Biochemist: The target is a DUF1428 domain-containing protein from Marinovum sp.

Target sequence: MYIEGLVIPVKKDRLEDYRIWAERLAQVFLDHGATRVVESVGHGLEQGKLTSFPRAVMLEDDEVAVFSWMEFPDKETRDTGMTAAFEDPRMGNTDDMPMDGKRIIFGGFETLVDRS

Starting nanobody, numbered sequentially: EVQLVESGGGLVEAGGSLRLSCVASGLTLGRFSIAWFRQVPGQEREFVSHISLLSGDSYYADSVKGRFTISRDNAKNAMYLQMNELKPDDTAVYYCAATDPFPNNIEDPSEYLFWGQGTQVTVSS

Modelled complex:
């Protein structure tokens, strides 16, 4: 299993716009090979002294951190699926994104432990 | 069918300028991360420049920073590399490349899924 993980700073007053946008994008990824998409809003996240979720994205006082991930069967499916998803008309344009793309962090992760 | 086609290469004297173009078909460049790489025979492909779709930021290899400018024209489905103050060390085959907006490492050629066939740039002393 391969995971694409993200932390996204979202303005509190744009959170409903984000939810609507994320719901649409989640379906696009699921149609193109993702097996699960999860979008989660931070709950009382600690600032920490050295590192934290808020620090990782330079979170501002009027923002929340969204912890998001997509699951794929493997990296090949992730690569093929991401290409197809970004050609999908439902993806929209970057001008329509309800957040600042400059502070998003993301990466691919191979599953180390998977228990249910 | 995805095709990336470079043009604008050629012979130029040191200190001169060239503008490379890359036109895409079968792929909407405005929805992808785009880059230029270059290759000298017998060497690996070397990162030149990248535009991040998500941030809109442009990135440059240290060896070209301040001299080269990457740009994109979504209406023409094209990307460009303006190369100024060219040096003999810039002599190479230049490739345009594209991948999804979430590359793990923008400087790694293996992260890019689509490639052009290349255009030769030769800088004479």
């Amino acid at each position: 299993m391969y995971i694409e993980g993200l932390v996204i700073p979202v303005k509190k007053d744009r959170l409903e716009d984000y939810r609507i946008w994320a719901e649409r994008l989640a379906q696009v990824f699921l149609d193109h090979g993702a097996t699960r998409v999860v979008e989660s809003v931070g709950h009382g996240l600690e600032q920490g002294k050295l590192t934290s979720f808020p620090r990782a994205v330079m979170l501002e006082d009027d923002e929340v951190a969204v912890f998001s991930w997509m699951e794929f069967p493997d990296k090949e499916t992730r690569d093929t699926g991401m290409t197809a998803a970004f050609e999908d008309p439902r993806m929209g344009n970057t001008d329509d994104m309800p957040m600042d793309g400059k502070r998003i962090i993301f990466g691919g992760f191979e599953t180390l432990v998977d228990r249910s | 069918e995805v095709q990336l086609v470079e043009s604008g290469g050629g012979l130029v004297e040191a200190g001169g300028s060239l503008r490379l173009s890359c036109v895409a078909s079968g792929l909407t460049l405005g929805r992808f991360s785009i880059a230029w790489f270059r290759q000298v025979p017998g060497q690996e492909r070397e990162f030149v420049s990248h535009i991040s779709l998500l941030s809109g930021d442009s990135y440059y290899a240290d060896s070209v920073k301040g001299r080269f400018t990457i740009s994109r024209d979504n209406a023409k489905n094209a990307m460009y590399l303006q190369m100024n103050e060219l040096k003999p060390d810039d002599t190479a085959v230049y490739y345009c490349a594209a991948t999804d907006p979430f590359p793990n490492n923008i400087e790694d050629p293996s992260e890019y899924l689509f490639w052009g066939q290349g255009t030769q740039v030769t800088v004479s002393s």

Structural biologist: All structures and binding changes here are computed predictions for each variant, not measurements.

Biochemist: What do F32I, L53M and P101F do to the nanobody?

Structural biologist: Predicted affinity decreases sharply. Originally, F32 in CDR1 lies against the target's helical T83, F86 and E87, L53 in CDR2 touches target T94, and P101 in CDR3 meets target F86. The variant has no reliable placement, so its contacts are unknown, though reshaping all three loops may spoil the fit.

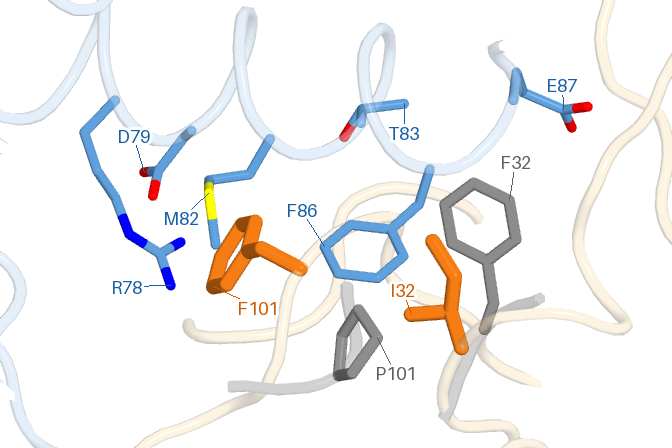
F32I and P101F laid onto the incumbent's pose near target M82, T83 and F86, with old side chains gray, new ones orange and target residues blue. Dashes in these pictures mark polar contacts in a single prediction; the discussion ignores those that don't recur across predictions.

Biochemist: How about L27N, D100Q and F102L?

Structural biologist: That combination is predicted to bind far more weakly. Binder L27 only grazes target E87, but D100 forms a salt bridge with target R78, and F102 nestles against target L6, M82, F86 and F106. With the new pose uncertain, I can't apportion the loss.

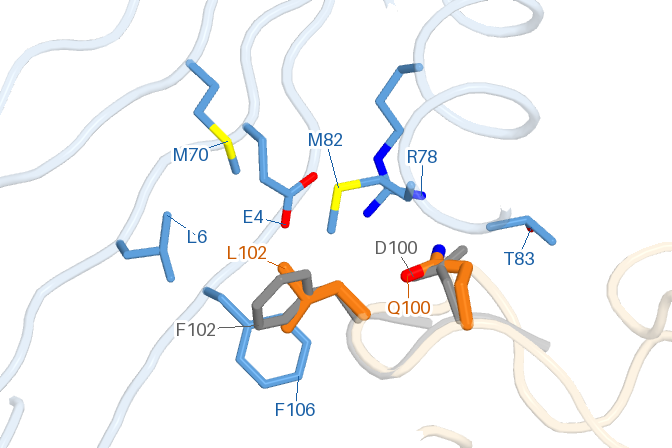
F102L and D100Q with target L6, R78, M82 and F106.

Biochemist: And L54N with P101D?

Structural biologist: The pair is computed to be strongly unfavorable, with no dependable pose. Binder L54 normally contacts target M97 and F106, while P101 rests on target F86. Polar replacements probably pay to shed water beside these greasy partners and gain little in return.

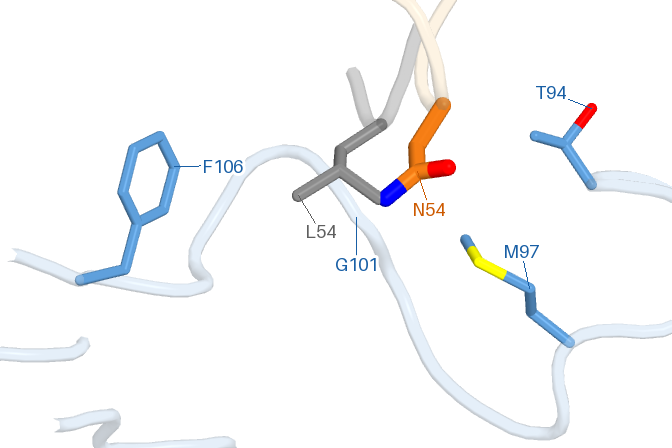
L54N laid onto the incumbent's pose near target M97 and F106.

Biochemist: What happens with F32L, L54H and L113F?

Structural biologist: Predicted affinity drops steeply, and the model cannot settle on a complex. Binder position 32 loses its ring beside target F86, 54 becomes more polar, and 113 in CDR3, which just brushes target D79 and T83, grows bulkier. Any of these could contribute.

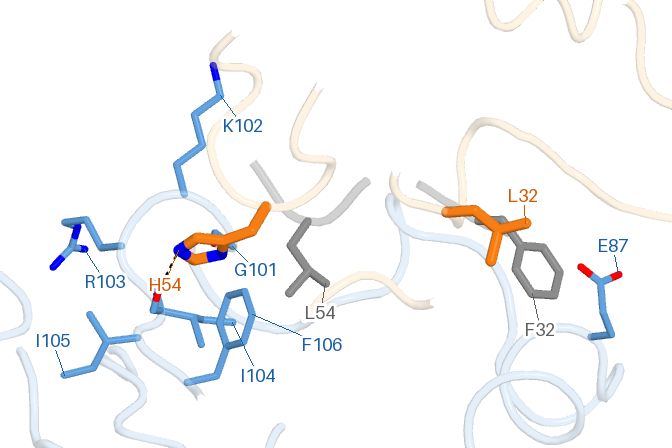
L54H and F32L with target E87, G101 and F106.

Biochemist: What about R31Y, F32S and S55D?

Structural biologist: They are predicted to be highly deleterious together. Binder R31 hydrogen-bonds to the backbone of target F86 and D88, and S55 contacts target K102. No trustworthy pose emerges, but tyrosine cannot copy arginine's spread of donors, and serine would cover much less helix than F32.

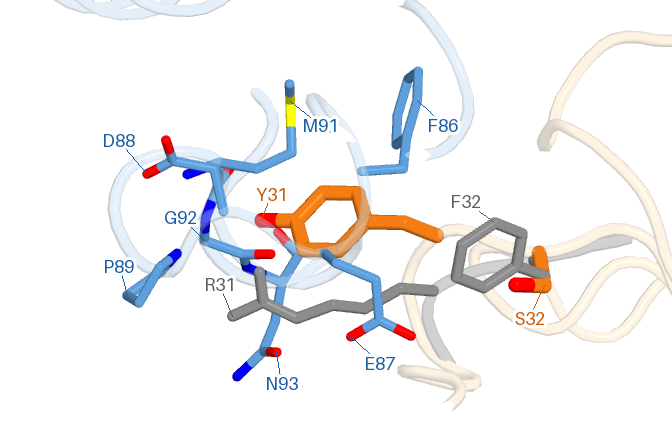
R31Y and F32S laid onto the incumbent's pose near target F86, E87 and D88.

Biochemist: Suppose we take F32W and P103V?

Structural biologist: The variant is predicted to bind more weakly. Binder W32 keeps the old packing and adds a hydrogen bond to target E87, while CDR3 position 103 skims target F106 either way. Binder R31 stops packing against target F86, perhaps displaced by the larger ring, but other contacts appear, so the explanation is incomplete.

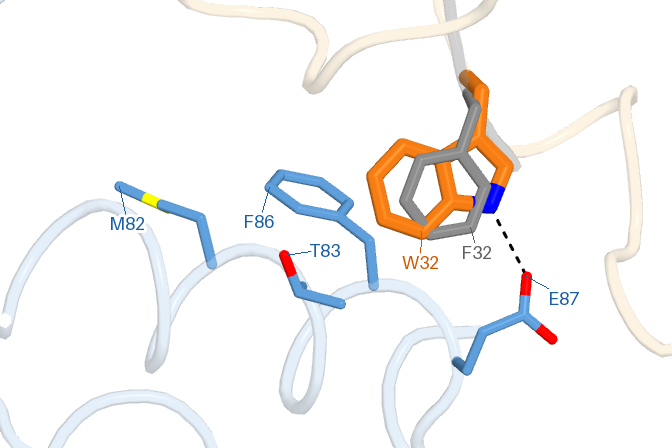
F32W with target T83, F86 and E87.

Biochemist: How do T28S and F32D fare?

Structural biologist: Predicted affinity falls a long way, leaving the pose unresolved. Binder T28 hydrogen-bonds to target E87 through both backbone and side chain, which serine could in principle preserve. Aspartate at 32 is more suspect, since it would replace a ring with negative charge beside that glutamate.

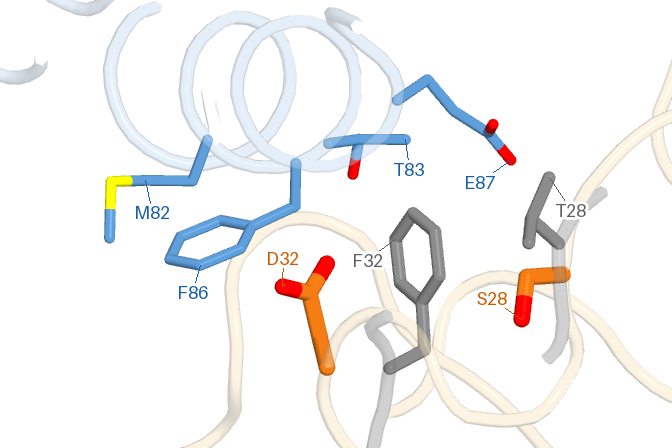
F32D and T28S laid onto the incumbent's pose near target F86 and E87.

Biochemist: What comes of F32H and L113R?

Structural biologist: Predicted affinity increases, and this becomes the incumbent. Binder H32 keeps a flat ring against target F86 and E87 and adds a hydrogen bond to E87. R113 reaches where leucine hardly did, lying against target D79 and hydrogen-bonding to T83. Both plausibly suit this acidic helix, though their contributions can't be separated.

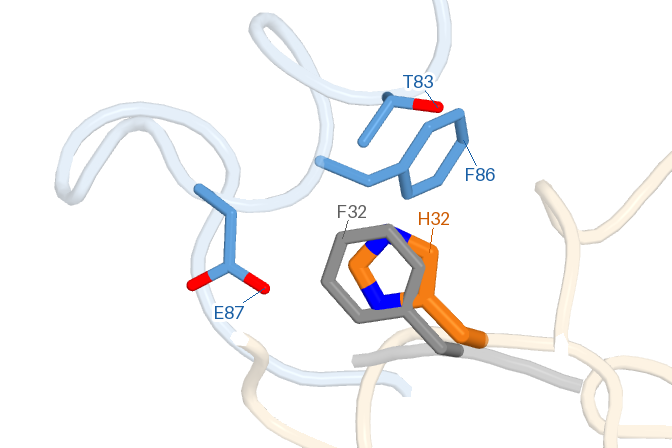
F32H with target T83, F86 and E87.

Biochemist: From there, what about R31K, H32F and F102L?

Structural biologist: The set is computed to be very unfavorable, and its placement is doubtful. It puts at risk binder R31's hydrogen bonds to the backbone of target F86, D88 and G92, removes H32's bond to target E87, and shrinks the hydrophobic side chain at 102.

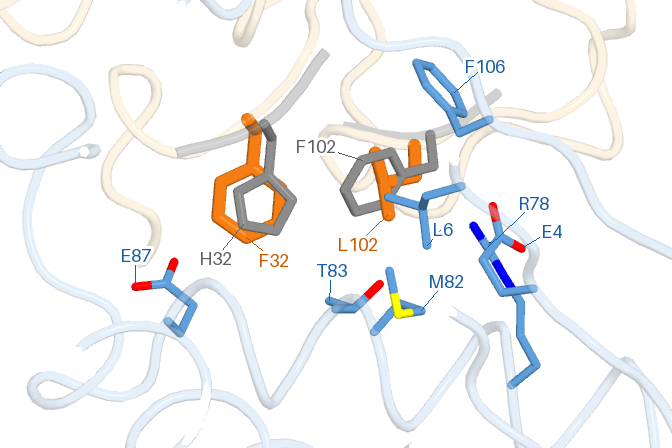
F102L and H32F with target L6, M82, E87 and F106.

Biochemist: And just R31K and F102L?

Structural biologist: This too is predicted to bind much more weakly, so the histidine reversal isn't needed for a loss. Binder K31 keeps the charge but loses arginine's backbone bonds. L102 retains target M82 and F106, exchanging L6 and F86 for E4, and binder H32 also leaves F86. Thinner coverage of that target ring may matter in this combination.

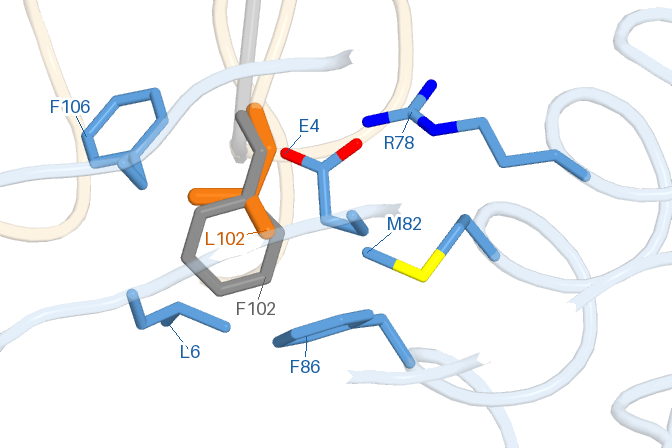
F102L with target E4, L6, M82, F86 and F106.

Biochemist: What is the effect of L54N with R113A?

Structural biologist: Predicted affinity decreases greatly, with no credible pose. Alanine is too short to reproduce binder R113's contacts with target D79 and T83, and asparagine again offers a polar group to target M97 and F106.

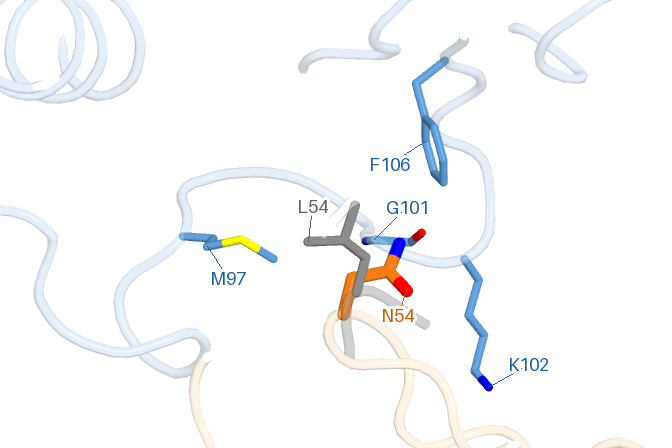
L54N laid onto the incumbent's pose near target M97 and F106.

Biochemist: How about S55D, F102L and P103V?

Structural biologist: Together they are predicted to be beneficial, and all three carry forward. Binder D55 keeps serine's backbone hydrogen bond and packing with target K102, now with a complementary charge nearby. L102 contacts target E4, M82 and F106, as in the R31K variant, and V103 still only skims F106. Binder N104 shifts its hydrogen bond from the backbone of target G108 to that of F106 and packs there, perhaps because removing proline frees the loop. Each change appeared earlier in a losing combination, so context evidently matters.

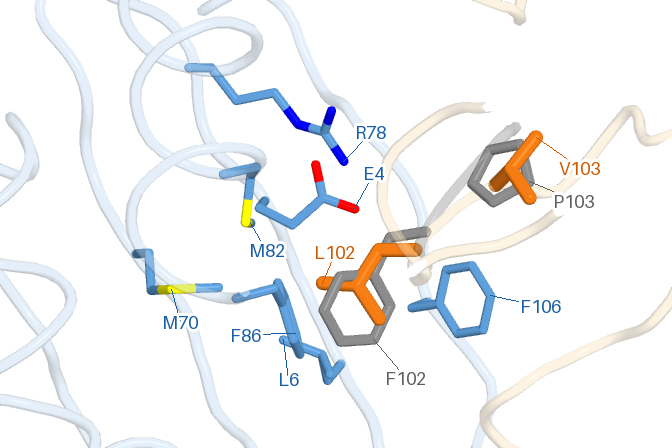
F102L and P103V with target E4, M82 and F106.

Biochemist: What do T28I, L53P and F114G give?

Structural biologist: A large decrease in predicted affinity. Binder I28 keeps the backbone bond to target E87 but lacks threonine's hydrogen-bonding hydroxyl. P53 largely withdraws from target T94, and G114 in CDR3 gives up phenylalanine's contact with target T83. These losses apparently outweigh the gains, which include a salt bridge from binder R113 to target D79.

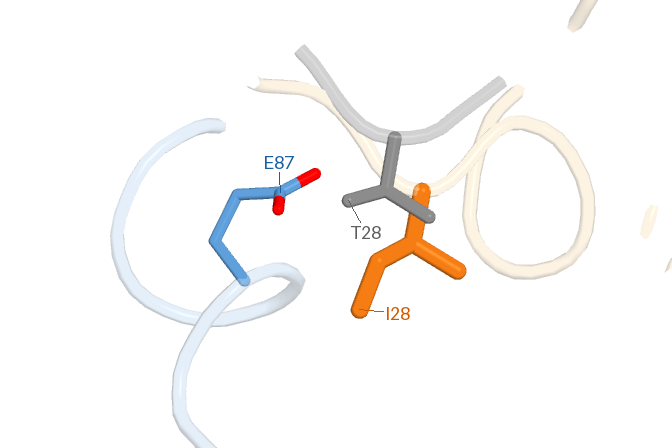
T28I with target E87.

Biochemist: And R31K, H32F and L53W?

Structural biologist: They are predicted to be roughly neutral, so the incumbent stays. Binder K31 and F32 lose their predecessors' hydrogen bonds, and D55 loses its backbone bond to target K102. However, W53 spreads over target F86, N93, T94 and M97, where leucine reached only T94. That broader packing may compensate.

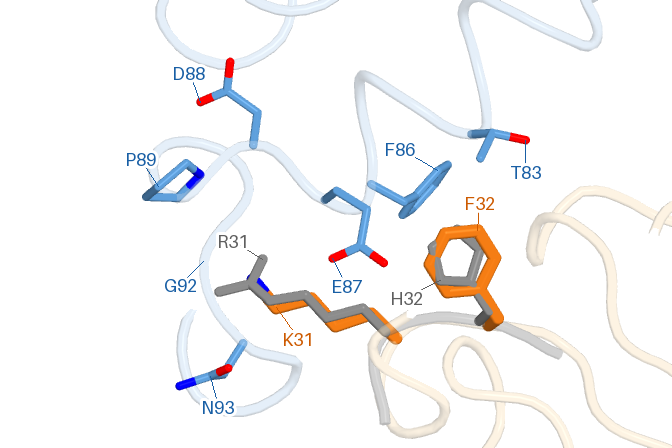
R31K and H32F with target F86, E87 and D88.

Biochemist: What about L27V, L54Y and L102F?

Structural biologist: The variant is predicted to bind far more weakly and has no convincing pose. Binder L27 is peripheral, whereas L54 and L102 both touch target F106. Two larger rings might crowd that spot, although phenylalanine at 102 fitted earlier incumbents.

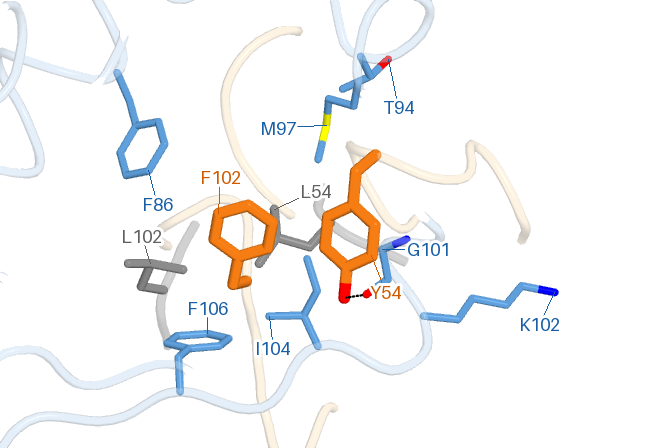
L102F and L54Y with target F86, M97 and F106.

Biochemist: How do T28Y, R31N and D100Q turn out?

Structural biologist: They are computed to be strongly unfavorable. Binder Y28 abandons target E87, N31 bonds to the backbone of target G92 instead of F86 and D88, and Q100 packs against target M82 and F86 without the R78 salt bridge. Binder H32 also loses its bond to target E87, suggesting that CDR1's hold loosens broadly.

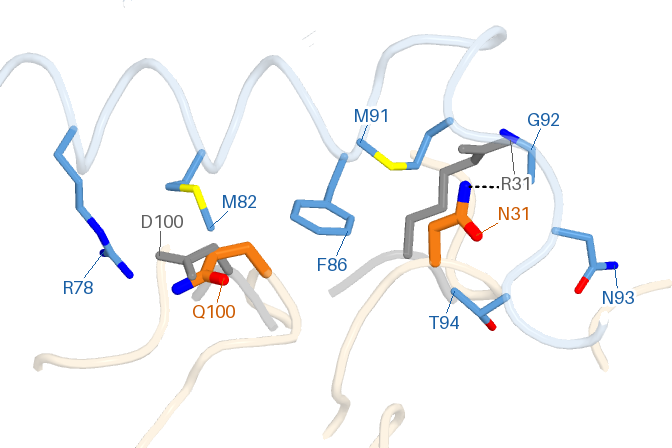
R31N and D100Q with target R78, M82, F86 and G92.

Biochemist: What happens with I34V, L53W and D100T?

Structural biologist: This variant is predicted to bind more tightly and becomes the incumbent. Binder position 34 in CDR1 makes no stable target contact either way. W53 adds target F86 to its T94 contact. T100 gives up the salt bridge to target R78 but escapes aspartate's repulsion with target D79, instead touching that residue and hydrogen-bonding to its backbone. Nearby, binder P101 gains target M82, while N104 trades target F106 for a hydrogen bond to Y2. Wider packing and reduced repulsion are plausible reasons, though neither is isolated.

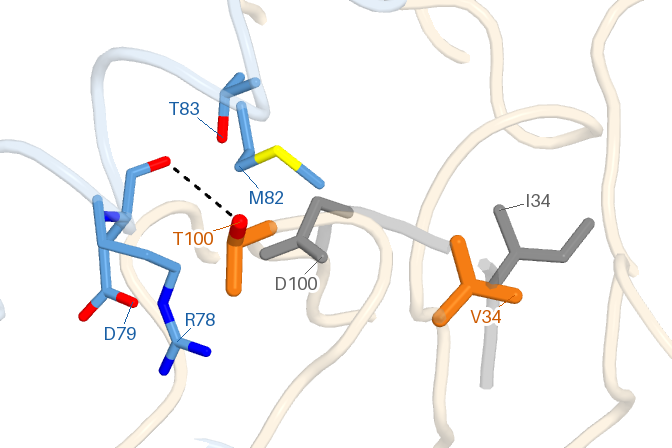
D100T and I34V with target R78, D79 and M82.

Biochemist: And P101L, L102A and F114R?

Structural biologist: Predicted affinity decreases sharply, so the incumbent stands. Binder P101 sits on target M82 and F86, L102 meets target E4, M82 and F106, and F114 now only grazes target T83. The variant can't be placed reliably, but losing proline's rigidity and most of leucine's bulk probably undermines CDR3's fit.

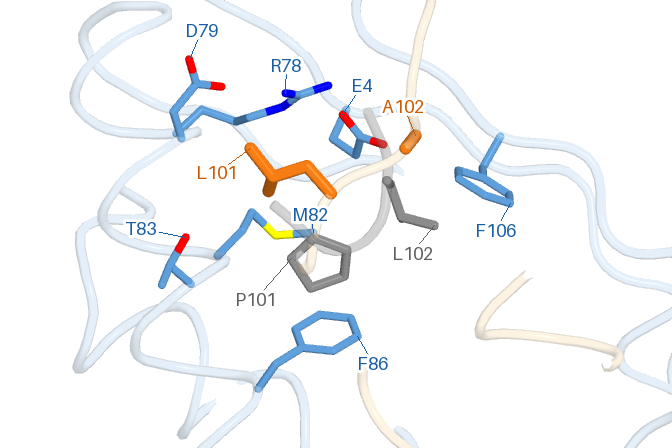
L102A and P101L with target E4, M82, F86 and F106.

Biochemist: Which design is best overall?

Structural biologist: The incumbent, carrying F32H, I34V, L53W, S55D, D100T, F102L, P103V and L113R. It is predicted to bind far more tightly than the start, with a confidently modelled interface.

Final sequence: EVQLVESGGGLVEAGGSLRLSCVASGLTLGRHSVAWFRQVPGQEREFVSHISWLDGDSYYADSVKGRFTISRDNAKNAMYLQMNELKPDDTAVYYCAATTPLVNNIEDPSEYRFWGQGTQVTVSS

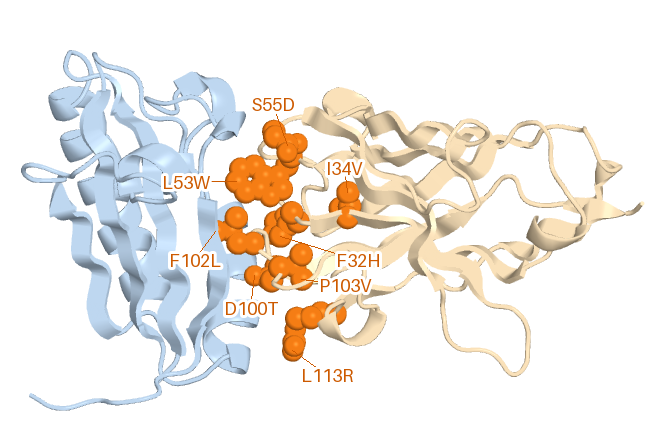
The whole final complex, with the target pale blue, the binder pale orange and side chains that differ from the start as orange spheres.

Biochemist: What does this target want from a binder?

Structural biologist: The predictions favor hydrophobic cover over target M82, F86, T94 and F106, supplied by a broad ring at binder 53, proline at 101, and leucine at 54 and 102. Around target F86 and E87, they favor hydrogen-bond donors: threonine at binder 28, arginine at 31 and a compact polar ring at 32. Beside the target's acidic E76 and D79, they favor neutral threonine at binder 100 and arginine at 113, which ends up salt-bridged to E76. Acidic binder residues sit well by target lysines, with D55 and D57 at K102 and E111 at K75.

They argue against polar or bulky replacements at binder 54, nonaromatic residues at 32, replacing P101, and stripping 102 down to alanine. Every trial combines changes, so these are preferences inferred from combinations.